# Designing a minibinder against a bacterial flavin reductase-like protein

Target sequence: MEFFDKKYEIFKMFNRQWGLATAGNIQDFDGCTISWGSLGDLWGEIDNGRYIVTIYIHPDRYTHKYLQSNDYFSVSFFDKNYKSDLGILGTESKRDGDKFALTSLTPVEKSNTVIFEEANLTFICKKIYYEQFNVKNIAPDVLVNIYTGGKEPHFQYIGEIVDVIDKR

Starting binder, 86 residues: GEETVKVKYLVRPNKIRLVFYLEDNTPLANELVSKKEFKKGLEEIAEELFEDAEELVKEATEAIEEDMRTSSKPSVSGKVVVKAKR

A model of the two together, with the target as the first chain:
Amino acid sequence: MEFFDKKYEIFKMFNRQWGLATAGNIQDFDGCTISWGSLGDLWGEIDNGRYIVTIYIHPDRYTHKYLQSNDYFSVSFFDKNYKSDLGILGTESKRDGDKFALTSLTPVEKSNTVIFEEANLTFICKKIYYEQFNVKNIAPDVLVNIYTGGKEPHFQYIGEIVDVIDKR
Amino acid sequence: GEETVKVKYLVRPNKIRLVFYLEDNTPLANELVSKKEFKKGLEEIAEELFEDAEELVKEATEAIEEDMRTSSKPSVSGKVVVKAKR
């Protein structure tokens, strides 16, 4: 697997560059900007691993419905000149209209999900696990600082990487 | 000089999201304006960005008004491509 030996600056990719999580098909998809995530290895064997992307989506995000109802999702990353498009996709919701029409991004269907021509790195994932965080298991300082006002915790989505499109 | 500008918009019940790009998709502005007074908001943004924006404001206003008049949906999106001096 070619992506196995590539370098990923994970903290910068998520926290500084941001990602775009997308699910659905070209006729009906949604996506939203994310700043939390990880790359990992889970539920595979030595020398035959199962390589994953993990993302965290609040159930108030409209994209949550698409991640729930689809077996595949993508996580895309972009050059800095698309940061304002990611800003739009992080603040607008599909419930309020076609937010992708505001962006300069070109959606394309691939491998049972939607990706974007302008992305310089895309992980296509088959969803293998999801679960909402249990508040009883969240450290007290995180609970108090992140989930003020009694907000529900995020859902964790774990996807096995089935393809990587790397244009870097 | 004169540049080709894309104005993309999303009309919502009370607000309009306005996003401005150069032809090469370089972002120029992203603002939320009052729907009732969207022309004033559009003019303010355009005058901040361009020395001569009269045609841009006219064409974007006309496109938004047409979409508001003809759409039966609670929201409608659109785009205009126009020239302006920067």

None of these binders has been made or assayed, so every structure and outcome is a prediction.

## The loops facing the target

Q: Do the binder swaps N25V, S75R and S77M sacrifice predicted binding strength?

A: Yes, a great deal, and no reliable bound structure emerges. In the starting design, our first incumbent, loop residue N25 rests against target S104. Binder S75, in another loop, grazes target D96 and G97, while S77, on strand 4, grazes target D98 and A101. Larger side chains might crowd these edges, but no single swap can be blamed.

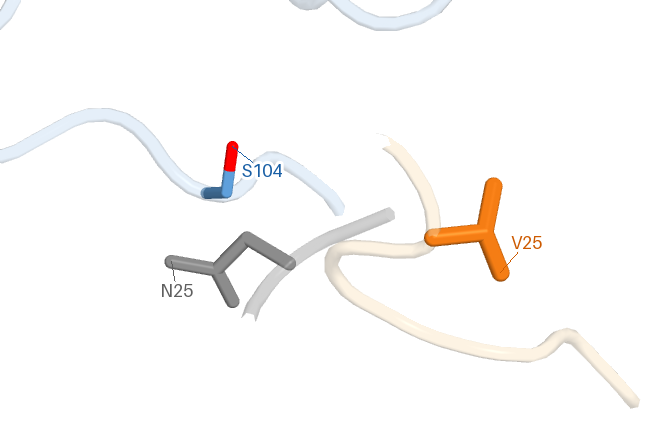
N25V laid onto the incumbent's pose near target S104, with the old side chain gray, the new one orange and the target blue. Dashes in these pictures mark polar contacts in a single prediction; the discussion ignores those that don't recur across predictions.

Q: How does predicted affinity change with N25M alone?

A: It falls sharply, and the mutant's placement becomes uncertain. Methionine replaces the short polar amide beside target S104 with a longer, greasy chain. With only one swap, we can infer that this spot is particular about size, polarity or both.

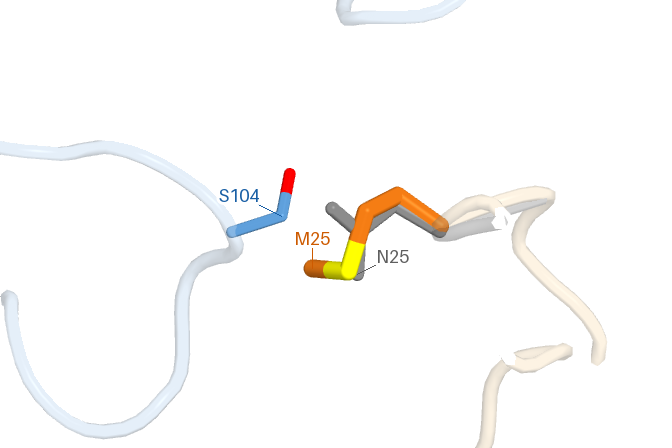
N25M overlaid on the incumbent's pose beside target S104.

## The binder's helices

Q: Does T61S leave the target more firmly bound in the model than the incumbent does?

A: No, about as firmly. Neither threonine nor serine at this position in helix 2 keeps contact with the target, so removing a methyl group probably matters little. The incumbent stays.

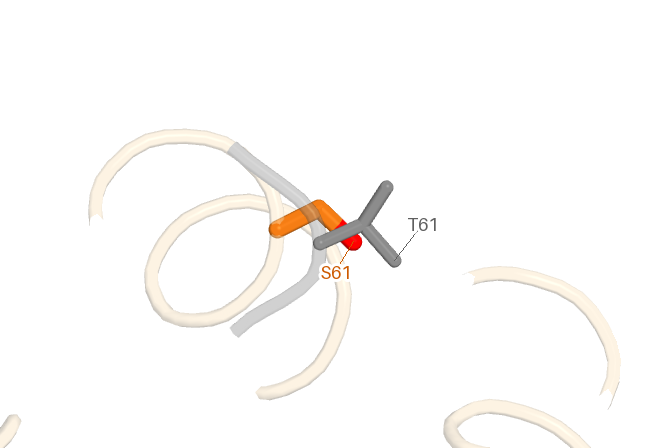
T61S, with no target residue near enough to draw.

Q: Should E43K go into a round of affinity maturation?

A: It is optional, as predicted binding seems unaffected. The swap reverses a charge on helix 1, but neither side chain has a lasting partner on the target. It is not adopted here.

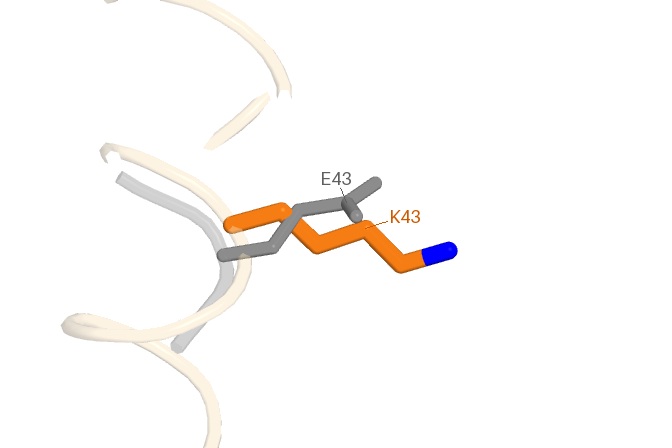
E43K, with no target residue within drawing range.

## The strands and their neighbouring loops

Q: How would you characterise the impact of K8G, V19Q and N25Q on the bound state?

A: The modelled complex is severely destabilised and has no dependable geometry. In the incumbent, K8 on strand 1 lies against target L102 and hydrogen-bonds to the backbone of target T103, while V19 on strand 2 touches target I88 and L102. Glycine removes a side chain, glutamine brings polarity to a hydrophobic contact, and Q25 lengthens the amide beside target S104. Any of these could contribute.

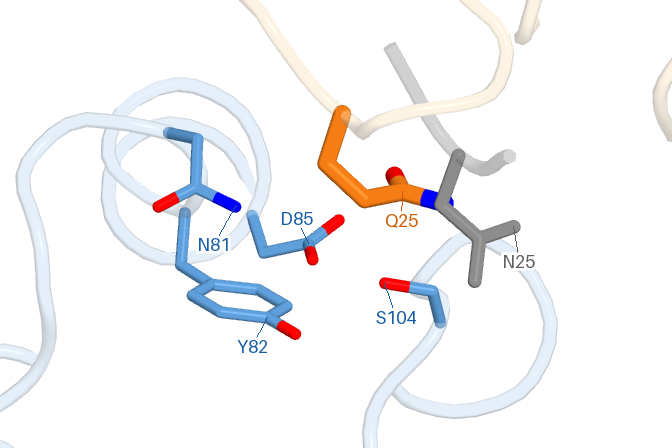
N25Q near target N81, Y82, D85 and S104.

Q: Does L10N cost any predicted binding strength?

A: Yes, the loss is large, and the mutant finds no convincing position on the target. L10, on strand 1, nestles against target G97 and L102. Asparagine is of broadly similar size but polar, which suggests that this contact needs a hydrophobic side chain.

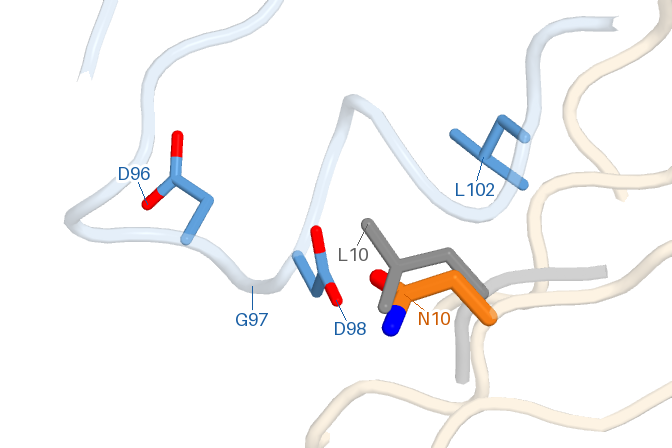
L10N beside target D96, G97, D98 and L102.

Q: What happens to predicted affinity with L10F, R17H and P27L?

A: It drops steeply, leaving no trustworthy complex to inspect. Phenylalanine may be too bulky where L10 meets target G97 and L102. R17, on strand 2, forms a salt bridge with target E92 and leans on L102, and the shorter, mostly neutral histidine is unlikely to keep that bridge. Loop residue P27 also gives up the ring that rests on target S84. These effects cannot be separated.

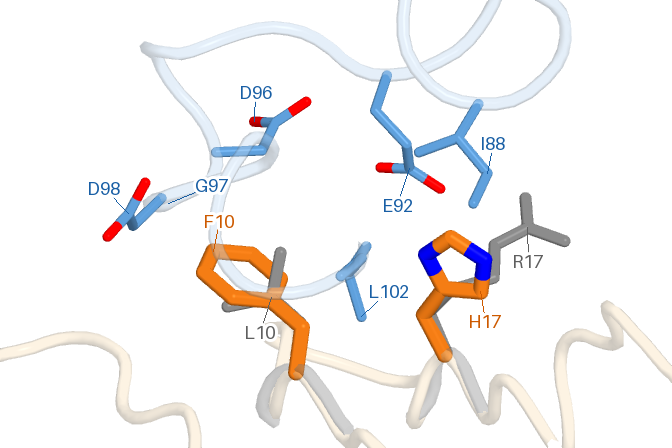
L10F and R17H superposed on the incumbent's pose, with target I88, E92, D96, G97, D98 and L102.

Q: Is the target predicted to be held more firmly with P27S?

A: No, less firmly, and the binding arrangement is in doubt, though the decline is milder than with L10N. Proline stiffens the binder's loop and touches target S84. Serine may loosen the loop while being too small to maintain that contact.

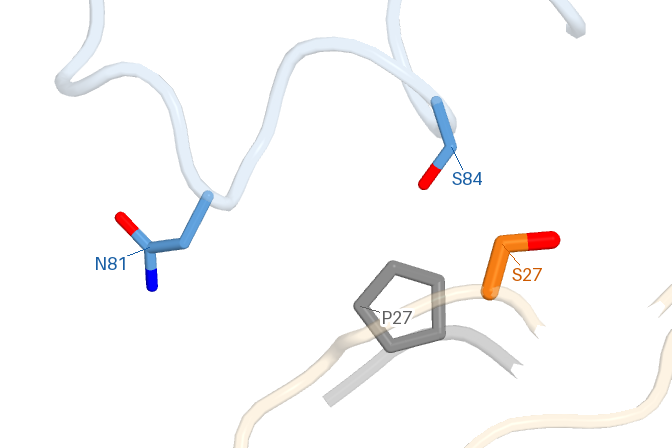
P27S near target N81 and S84.

Q: Should K8V, Y21L and N25T go forward together?

A: No, they seem to undermine predicted binding badly, and no clear docking remains. Y21, on strand 2, hydrogen-bonds to target D85 and the L102 backbone and touches T103. Leucine's side chain can make neither bond. Valine shortens the reach of position 8 toward target L102 and T103, and threonine reshapes the contact with target S104. Lost polar contacts are a plausible cause, but no swap is isolated.

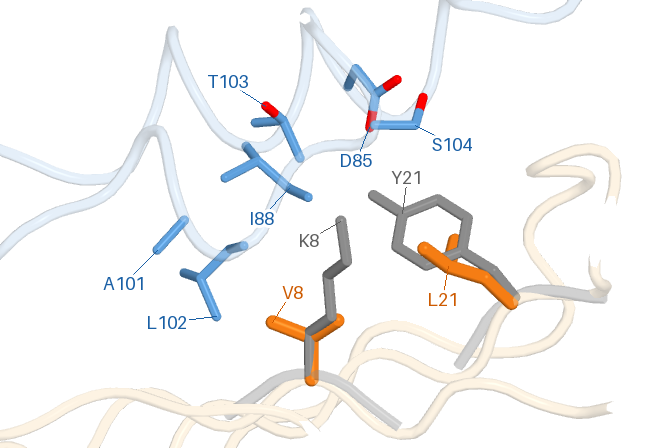
Y21L and K8V laid onto the incumbent's pose, with target D85, I88, A101, L102, T103 and S104.

Q: What does Y21K do to the bound state?

A: It stabilises the modelled complex, and this mutant becomes the incumbent. Tyrosine's contacts with target L102 and T103 disappear, but lysine turns the hydrogen bond with target D85 into a salt bridge and adds a hydrogen bond to S104. Binder N25, which previously just rested on S104, now hydrogen-bonds to target S104, D85 and the N81 backbone. The gain probably reflects both the matched charges and this wider polar network.

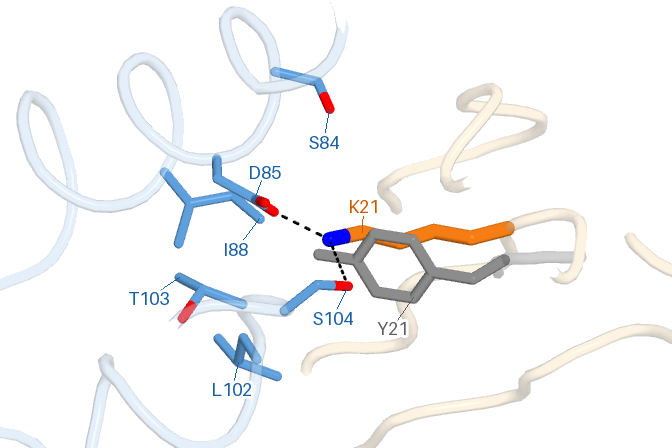
Y21K among target S84, D85, I88, L102, T103 and S104.

Q: Is predicted strength sacrificed by V19T, K21R and N25R?

A: Yes, heavily, and the model cannot place the mutant with confidence. Threonine brings a hydroxyl to V19's hydrophobic contact with target I88 and L102. Arginine keeps the charge of K21 but presents a broader tip to target D85. At position 25 it replaces a compact amide that makes hydrogen bonds and touches target Y82. Two arginines may crowd this region, though V19T could also be responsible.

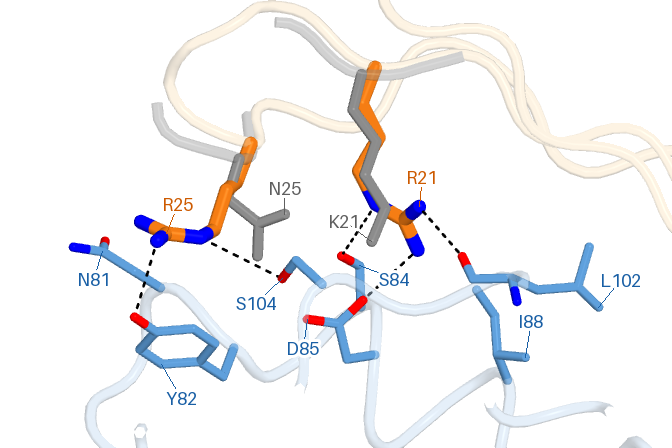
N25R and K21R with target N81, Y82, S84, D85, I88, L102 and S104.

Q: Describe the change in predicted affinity from N25G, P27V and S75E.

A: It falls far below the incumbent's, with no credible bound arrangement. Glycine removes the side chain linking N25 to target N81, D85 and S104, and valine replaces the proline against target S84. Glutamate at binder position 75 puts a negative charge near target D96, where repulsion is possible. The blame cannot be divided.

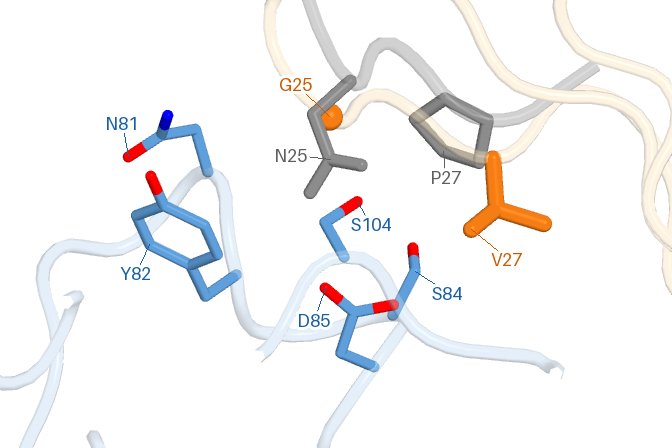
N25G and P27V beside target N81, Y82, S84, D85 and S104.

Q: Do L10I and M68I give a firmer predicted grip than the incumbent has?

A: Yes, and both are carried forward. Isoleucine keeps leucine's contacts with target G97 and L102, consistent with a preference for an aliphatic side chain. Position 68, in helix 2, has no sustained target contact before or after. Elsewhere, binder R12 gains a hydrogen bond to the backbone of target D96, and K21 trades its bond to target S104 for one to the L102 backbone. A subtle repositioning may help, but neither swap can be credited alone.

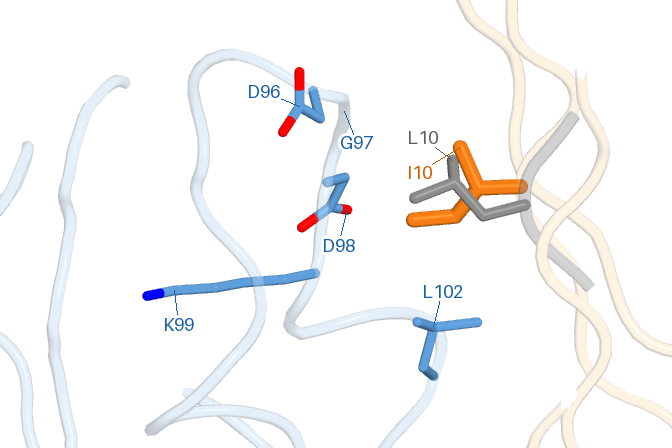
L10I beside target D96, G97, D98, K99 and L102.

Q: Do I10L, R17K and A53F belong in the next design?

A: Yes, together they seem to boost predicted binding, giving a new incumbent. Position 10 returns to leucine, still against target G97 and L102. K17 preserves arginine's salt bridge with target E92 and its contact with L102. Position 53, in helix 2, engages the target as neither alanine nor phenylalanine, and K21 loses its bond to the target L102 backbone. The contacts do not explain the gain.

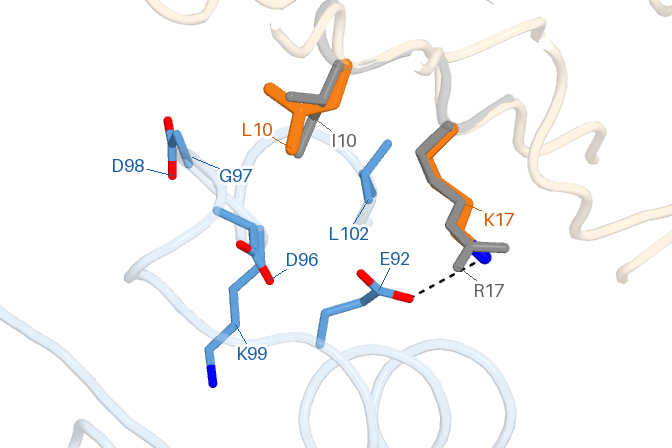
I10L and R17K with target E92, D96, G97, D98, K99 and L102.

Q: How do P27Q, L32E and E43K affect the bound state?

A: The modelled complex is stabilised, and all three are kept. Glutamine lies against target S84 as proline did, so the ring is not essential, and binder K21 gains a hydrogen bond to S84. Positions 32, on strand 3, and 43, on helix 1, make no persistent target contact either way. E43K alone changed little in the starting design, but that does not tell us which swap helps here.

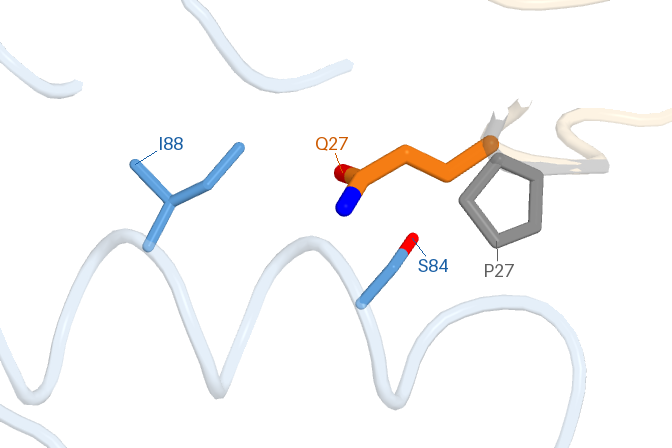
P27Q beside target S84 and I88.

## The whole interface

The best design overall: GEETVKVKYLVRPNKIKLVFKLEDNTQLANEEVSKKEFKKGLKEIAEELFEDFEELVKEATEAIEEDIRTSSKPSVSGKVVVKAKR

It differs from the start by R17K, Y21K, P27Q, L32E, E43K, A53F and M68I. Its predicted binding is far better, and its interface is modelled with confidence.

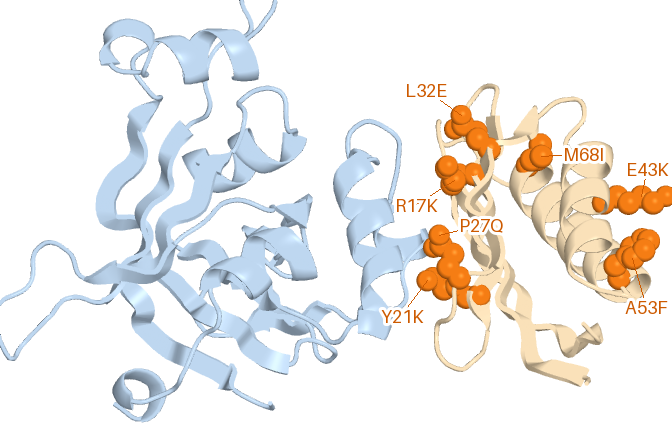
The final complex, with the target pale blue, the binder pale orange and the side chains that differ from the start as orange spheres.

The predictions favor an aliphatic centre around target L102. Binder L10 covers target G97 and L102, with isoleucine also tolerated, and V19 touches target I88 and L102. The chains of binder K8 and K17 also lie against L102, and K8 hydrogen-bonds to target S104 and the T103 backbone.

Around that centre, they favor positive side chains facing the target's acids. Binder R12 and K17 pair with target E92, and R12 also bonds to the D96 backbone. Binder K21, the one swap shown to help by itself, pairs with target D85 and bonds to S84. Beside it, binder N25 links target N81, D85 and S104 while touching Y82, and proline or glutamine at position 27 rests on target S84.

The clearest things to avoid, by these predictions, are asparagine at binder position 10, methionine at 25 and serine at 27. Polar swaps at 19 and bulkier residues at 75 and 77 also deserve caution, though they appear only in combinations. Above all, the predictions favor keeping N25, since every mutant that replaces it fares far worse.